Student: The target is HicA, a bacterial toxin. Where does the nanobody sit on it?

Target sequence: MTSFKPKEVVKILRKLGFTEKRQKGSHLIMYNPNSNITIPVPMHSKDLKKGLLKGIIKDAESTEKEFLKLK

Starting nanobody: DVQLVESGGGLVQPGGSLRLSCAYSGSITRKAIIDWYRQAPGKERELVAGILFYPKYGADSTNYADSVKGRFTISRDSAKNTVYLQMNSLKPEDTAVYYCNADVFRGGPIDDYWGQGTQVTVSS

Structure prediction before any mutation:
């Protein structure tokens, strides 16, 4: 599985319709008004851990293949 | 609703250790952020450590304030619905009321919860 940086994940989520709703501590809260889904992105890490990235991809209703395409 | 109860505070000498517990009631089945904050008298509340977790995927992401890195460790025991803050090499400047805060993600809305706090005093 390819690693992703927090800022790359935020950019991908924007392409998928998410916007930045607020910052909470070291996490950026992303929100998609069309799906009403909220995703916290840990901005403090250099690369997101594989399991956390998997959870984010699933919550975004996407795939690893789509995330790679949009990188 | 989720309720948070902090415990484990007390009086300790410099160089000592304490382990704080944040027990949460209720089910966290999706994802949550649990943070430890502290507030000393006359100072603003500050983030100490945090953990983002997805129970379904067993994935945790931890973060620490620079002032506590290498001394404090945040961890989670999902079987006990508890987040711990292990505090080692304690200093007088660590004296504060420590608060547990949780953001619980239930699909759309984010529910925000705070504990009542536990006092930590580091003094000779």
């Amino acid at each position: 599985m390819t690693s992703f940086k927090p800022k790359e994940v935020v950019k991908i989520l924007r392409k998928l319709g998410f916007t930045e709703k607020r910052q909470k501590g070291s996490h950026l809260i992303m929100y998609n008004p069309n799906s009403n889904i909220t995703i916290p992105v840990p901005m403090h890490s250099k690369d997101l851990k594989k399991g956390l990235l998997k959870g984010i991809i699933k919550d975004a209703e996407s795939t690893e293949k789509e995330f790679l395409k949009l990188k | 609703d989720v309720q948070l109860v902090e415990s484990g505070g007390g009086l300790v000498q410099p160089g000592g250790s304490l382990r704080l517990s944040c027990a949460y009631s209720g089910s966290i089945t999706r994802k949550a952020i649990i943070d430890w904050y502290r507030q000393a008298p006359g100072k603003e509340r500050e983030l100490v450590a945090g953990i983002l977790f997805y129970p379904k995927y067993g994935a945790d992401s931890t973060n620490y304030a620079d002032s506590v890195k290498g001394r404090f460790t945040i961890s989670r025991d999902s079987a006990k619905n508890t987040v711990y803050l292990q505090m080692n090499s304690l200093k007088p400047e660590d004296t504060a009321v420590y608060y547990c805060n949780a953001d619980v993600f239930r699909g759309g809305p984010i529910d925000d919860y705070w504990g009542q706090g536990t006092q930590v005093t580091v003094s000779s």

Tutor: On a site spanning several strands, nearby loops and a helix. All structures and binding outcomes here are computed predictions, not measurements. Numbering runs sequentially along each chain, without an antibody scheme. Each design is built from and compared with the best so far, the template.

Student: What does Tyr54→Trp do in the binder's CDR2?

Tutor: Tyr54 rests against Leu52 and Gly55 of the target helix and hydrogen-bonds to its Asp59. The swap scores about level, so the template stays. Trp adds packing against target Ile56 and Asp59 but loses the hydrogen bond, perhaps an even trade.

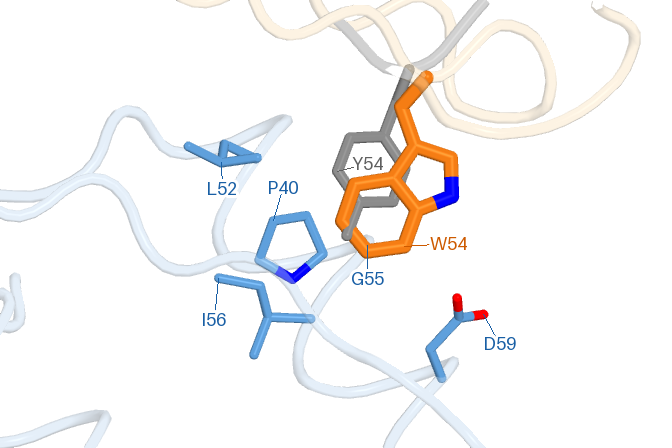
Tyr54→Trp near target Leu52, Gly55, Ile56 and Asp59, with the old side chain gray, the new one orange and target residues blue. The close-ups each come from a single predicted structure, whose polar contacts are dashed; the text goes by what most predictions agree on, which may be fewer bonds.

Student: And the binder's Leu52→Val?

Tutor: This CDR2 leucine touches target His27, Pro40, Pro42 and Leu52. Valine scores below the template, with no reliable placement of the binder. It may be too short to span that patch.

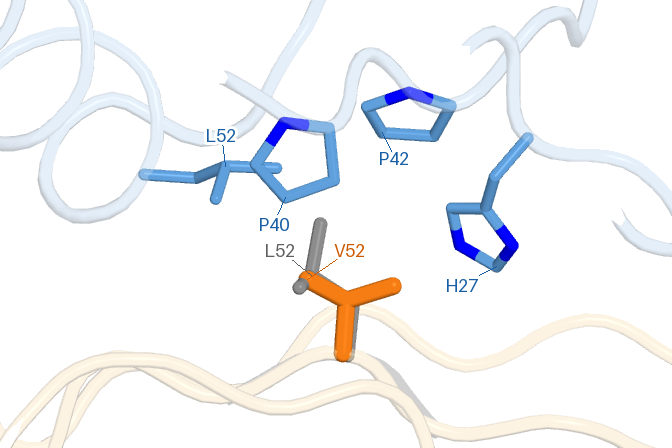
Leu52→Val beside target His27, Pro40, Pro42 and Leu52.

Student: What about Ile33→His in CDR1?

Tutor: Ile33 leans on target His27. The design scores far below the template. Its pose is uncertain, but a polar ring plausibly fits poorly where an aliphatic chain sits.

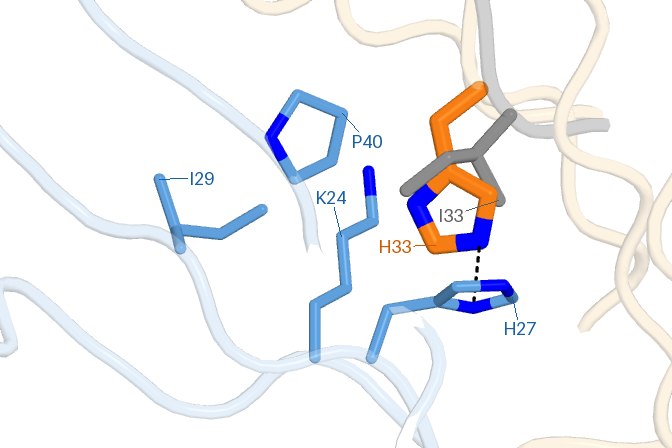
Ile33→His with target Lys24, His27, Ile29 and Pro40.

Student: How does Tyr54→Asn fare?

Tutor: It replaces the ring lying on target Leu52 and Gly55 and bonding to Asp59, and scores far below the template. No dependable pose emerges. Asn can hydrogen-bond, but probably cannot cover the helix as a ring does.

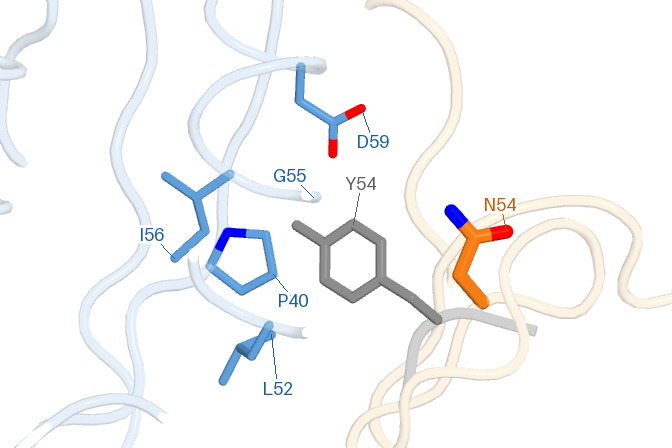
Tyr54→Asn near target Leu52, Gly55 and Asp59.

Student: And Tyr54→Phe/Tyr57→Leu/Ile110→Met?

Tutor: Alongside Tyr54, Tyr57 covers the target helix at Lys54, Gly55 and Lys58, while CDR3's Ile110 touches target Thr38. The result is about even, and the template stays. Phe keeps the packing without the hydrogen bond, Leu and Met only graze the target, and binder Arg30 gains a salt bridge to target Asp59. Gains and losses may cancel.

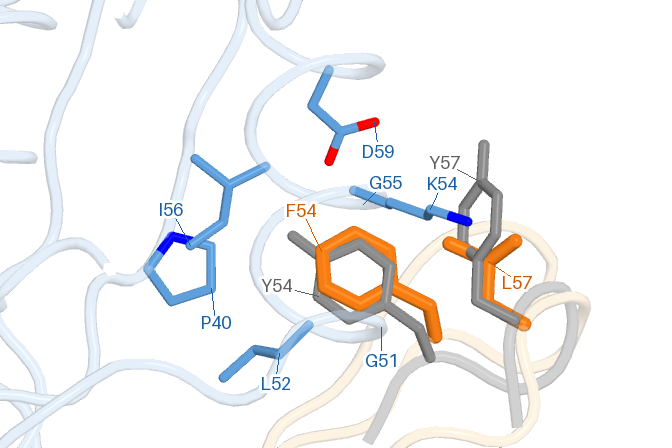
Tyr54→Phe/Tyr57→Leu along target Gly51, Leu52, Lys54 and Gly55.

Student: What of Tyr54→His?

Tutor: Exchanging that helix-covering tyrosine for histidine scores below the template and leaves the pose unresolved. Given how Trp and Phe fare, the position seems to prefer a larger, less polar ring.

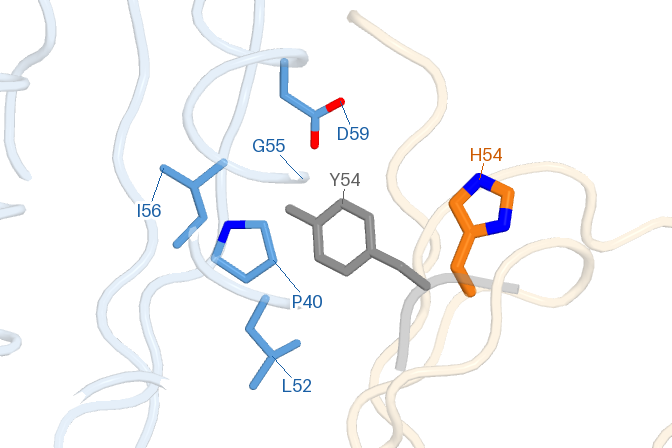
Tyr54→His near target Leu52, Gly55 and Asp59.

Student: What happens with Ile33→Thr/Phe105→Val/Ile110→Leu?

Tutor: The isoleucines touch target His27 and Thr38 respectively, and CDR3's Phe105 covers target Ile29, Thr38 and Pro40. Together the swaps score below the template, without a trustworthy pose. Reduced nonpolar bulk over the strands could be responsible, though no single swap can be blamed.

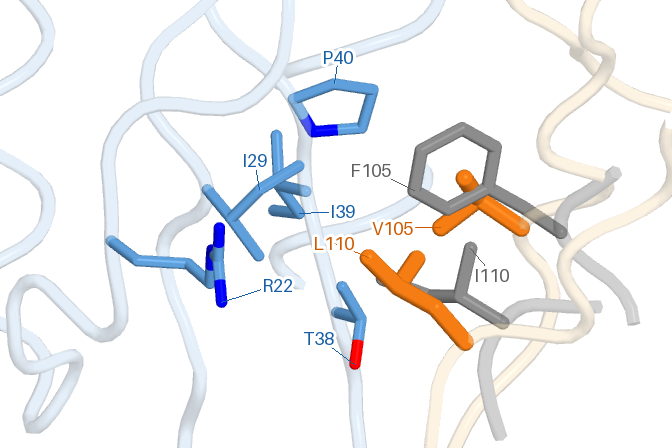
Phe105→Val/Ile110→Leu with target Arg22, Ile29, Thr38 and Pro40.

Student: And Asp35→Leu/Tyr54→Ser?

Tutor: Asp35 in CDR1 only brushes target Lys24, while Tyr54 lies on the helix. This pair scores below the template. Leu packs against Lys24, but Ser makes no lasting contact, and binder Lys31 loses its hydrogen bond to the backbone of target Thr38. The missing ring is a likely contributor.

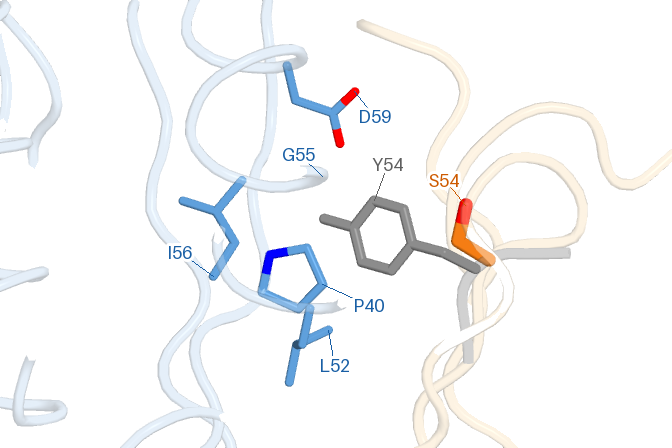
Tyr54→Ser near target Leu52, Gly55 and Asp59.

Student: How about Asp103→Asn/Phe105→Asp in CDR3?

Tutor: Asp103 forms salt bridges with target Arg22 and Lys24, and Phe105 covers target Ile29, Thr38 and Pro40. The design scores above the template and replaces it. Asn hydrogen-bonds to Lys24, while Asp105 gives up the packing and sits near the like-charged target Asp59. Binder Ile33 and Tyr54 gain some packing, but the contacts do not readily explain the improvement.

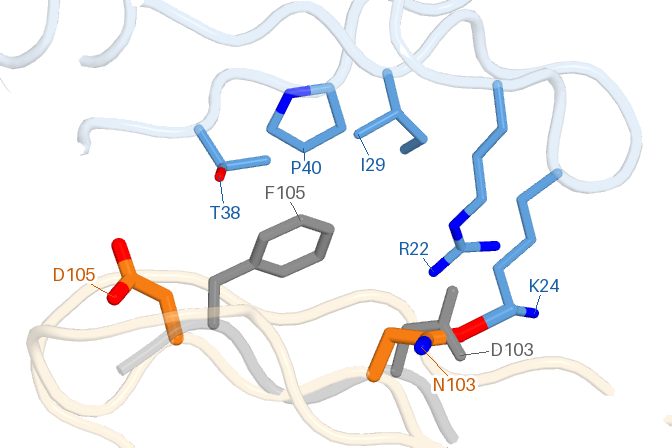
Asp103→Asn/Phe105→Asp with target Arg22, Lys24, Ile29, Thr38 and Pro40.

Student: What does Tyr57→His do?

Tutor: Tyr57 now stretches over target Gly51, Lys54, Gly55 and Lys58. Histidine scores below it. Only the Gly55 contact survives, suggesting that this smaller, polar ring suits the helix surface less well.

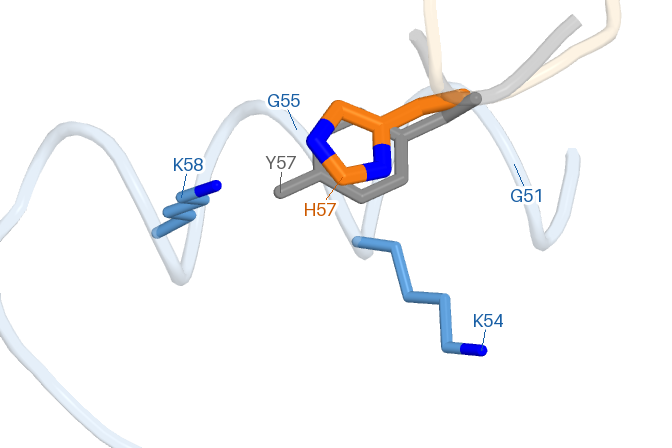
Tyr57→His against target Gly51, Lys54, Gly55 and Lys58.

Student: And Lys31→Ala/Lys56→Asp?

Tutor: CDR1's Lys31 bonds to the backbone of target Thr38, touches Pro40 and pairs with Asp59. CDR2's Lys56 has no regular partner. The design scores below the template. Ala keeps only Pro40, and Asp56 stays unengaged. Losing Lys31's polar contacts may matter here, but the swaps are not separated.

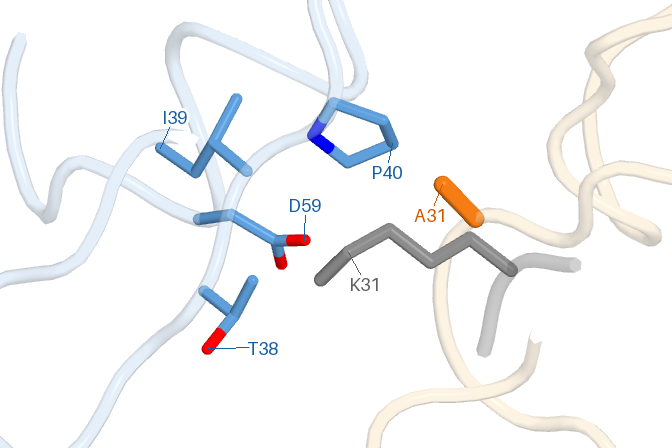
Lys31→Ala beside target Thr38, Pro40 and Asp59.

Student: What about Tyr54→Trp on the current template?

Tutor: Here Tyr54 touches target Leu52, Gly55 and Asp59, hydrogen-bonding to the last. Trp scores above it and is carried forward. The larger ring also reaches target Pro40 and Ile56, and binder Lys31 engages target Thr38 more fully. Since this swap is neutral in the starting design, its value apparently depends on the CDR3 changes.

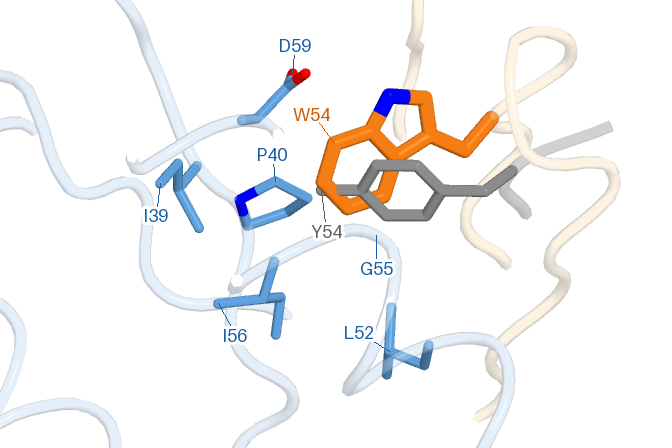
Tyr54→Trp among target Pro40, Leu52, Gly55, Ile56 and Asp59.

Student: How does Asp35→Glu fare?

Tutor: Asp35 now hydrogen-bonds to the side chain and backbone of target Ser26. The longer acid scores below the template. It forms a salt bridge with target Lys24 instead, while binder Lys31 and Ile33 lose some strand contacts. The new pairing may not repay those losses.

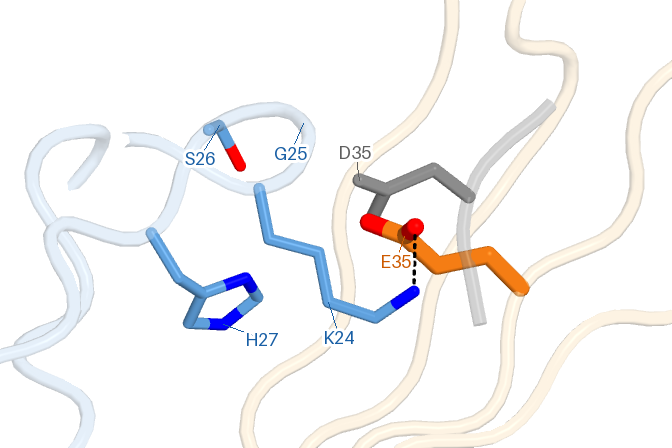
Asp35→Glu near target Lys24, Gly25, Ser26 and His27.

Student: And Gly50→Lys in CDR2?

Tutor: Gly50 just skims target Ser26. With lysine, the design scores far below the template and has no convincing pose. There is probably little room for a long, charged chain, especially near target Lys24.

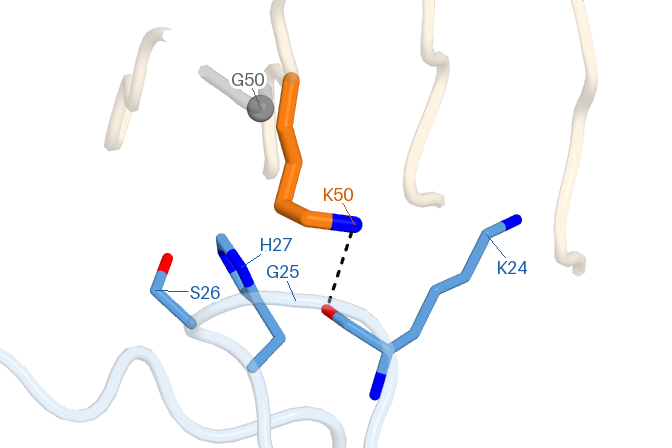
Gly50→Lys near target Lys24, Gly25, Ser26 and His27.

Student: What of Asp112→Glu in CDR3?

Tutor: Asp112 makes a salt bridge with target Arg22. The swap scores above the template and is kept. Glu makes the same bridge, so the contacts offer no clear explanation, though extra reach might ease the geometry.

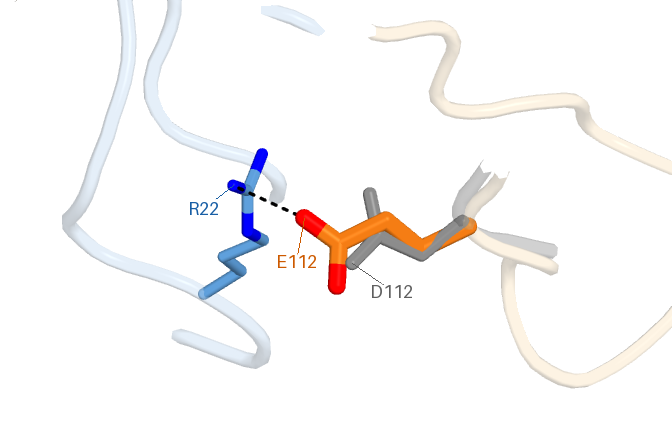
Asp112→Glu beside target Arg22.

Student: What happens with Lys31→Ala/Asp105→Phe/Pro109→Gly?

Tutor: Lys31 engages target Thr38, Pro40 and Asp59, Asp105 hydrogen-bonds to Thr38, and CDR3's Pro109 has no stable contact. Scoring above the template, this design takes its place. The pose shifts: Phe105 again covers target Ile29, Thr38 and Pro40, Ala31 touches Pro40, and Gly109 grazes Thr38. Binder Arg30 takes over the bridge to Asp59, and binder Asp35 switches from target Ser26 to Lys24. Restored packing and a more flexible loop may help, but the credit belongs to the combination.

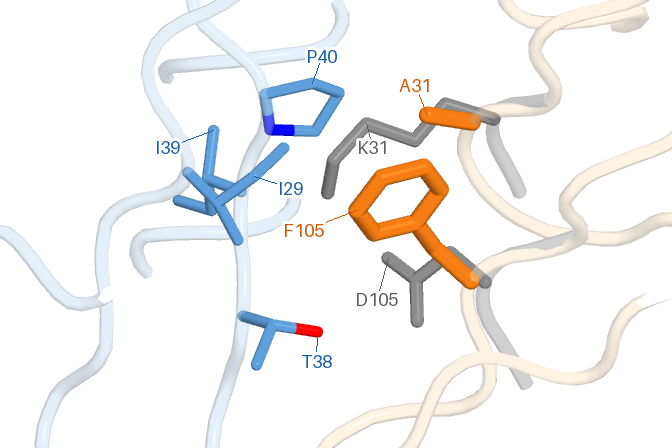
Lys31→Ala/Asp105→Phe with target Ile29, Thr38 and Pro40, the old binder overlaid on the new pose.

Student: And Asn103→Ser?

Tutor: Asn103 rests against target Lys24. Serine scores much the same, so Asn stays. Ser keeps that contact and adds a hydrogen bond to the lysine, suggesting either small polar residue serves.

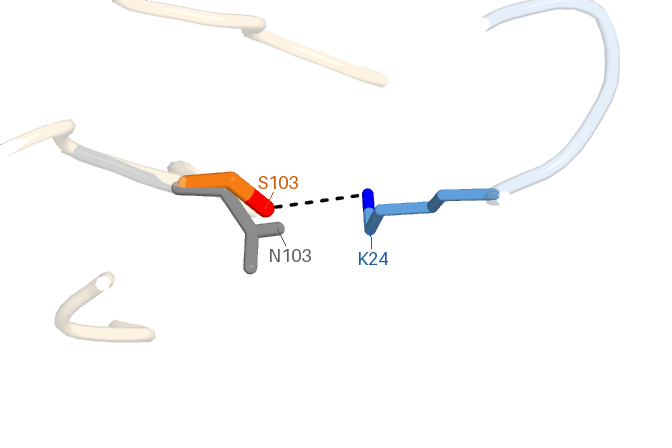
Asn103→Ser beside target Lys24.

Student: How about Ala31→Ser/Ile33→Leu/Phe105→Leu?

Tutor: Ala31 touches target Pro40, Ile33 meets target His27, and Phe105 covers target Ile29, Thr38 and Pro40. The design scores far below the template. Ser adds a hydrogen bond to target Asp59 and Leu33 reaches target Lys24, but Leu105 loses Ile29. Framework residues Asp60 and Ser61 also lose their hydrogen bonds to target Lys49 and His44. Those losses may contribute, though they do not clearly account for so large a drop.

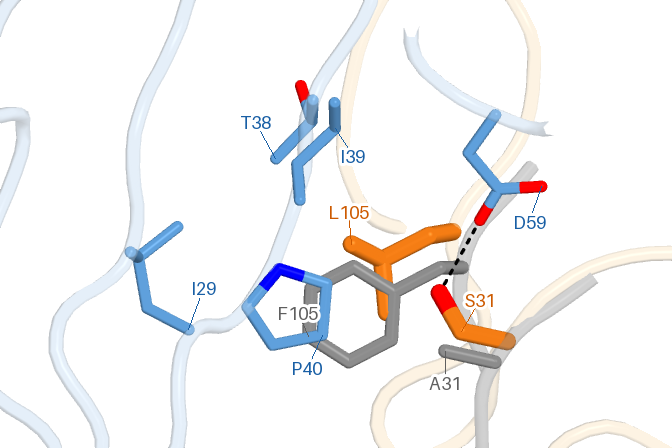
Ala31→Ser/Phe105→Leu with target Ile29, Thr38, Pro40 and Asp59.

Student: Which design is best overall?

Tutor: The one carrying Lys31→Ala/Tyr54→Trp/Asp103→Asn/Pro109→Gly/Asp112→Glu, with Phe105 restored. It scores far above the start, and its interface is predicted with confidence.

Final sequence: DVQLVESGGGLVQPGGSLRLSCAYSGSITRAAIIDWYRQAPGKERELVAGILFWPKYGADSTNYADSVKGRFTISRDSAKNTVYLQMNSLKPEDTAVYYCNANVFRGGGIDEYWGQGTQVTVSS

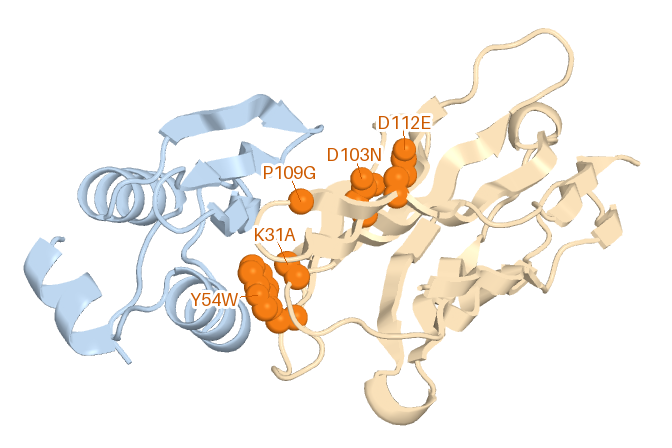
The final complex, with the target pale blue, the binder pale orange and side chains that differ from the start as orange spheres.

Student: So what does this target want from a binder?

Tutor: The predictions favor large aromatic rings against its helix. Binder Trp54 spans target Pro40, Leu52, Gly55, Ile56 and Asp59, while Tyr57 covers target Gly51, Lys54 and Gly55. Over the strands they favor nonpolar side chains: binder Ile33 and Leu52 around target His27, and Phe105 over target Ile29, Thr38 and Pro40, although Asp105 also serves in another context.

Around that core they favor Glu112 facing target Arg22, with Asp35 and a small polar residue at 103 facing target Lys24. Binder Arg30 pairs with target Asp59 when position 31 is alanine in the final pose, and the backbones of binder Gly107 and Gly108 hydrogen-bond to target Thr38 and Asn36.

They disfavor small or strongly polar residues at binder position 54, histidine at 33 or 57, valine at 52, glutamate at 35 and lysine in place of Gly50.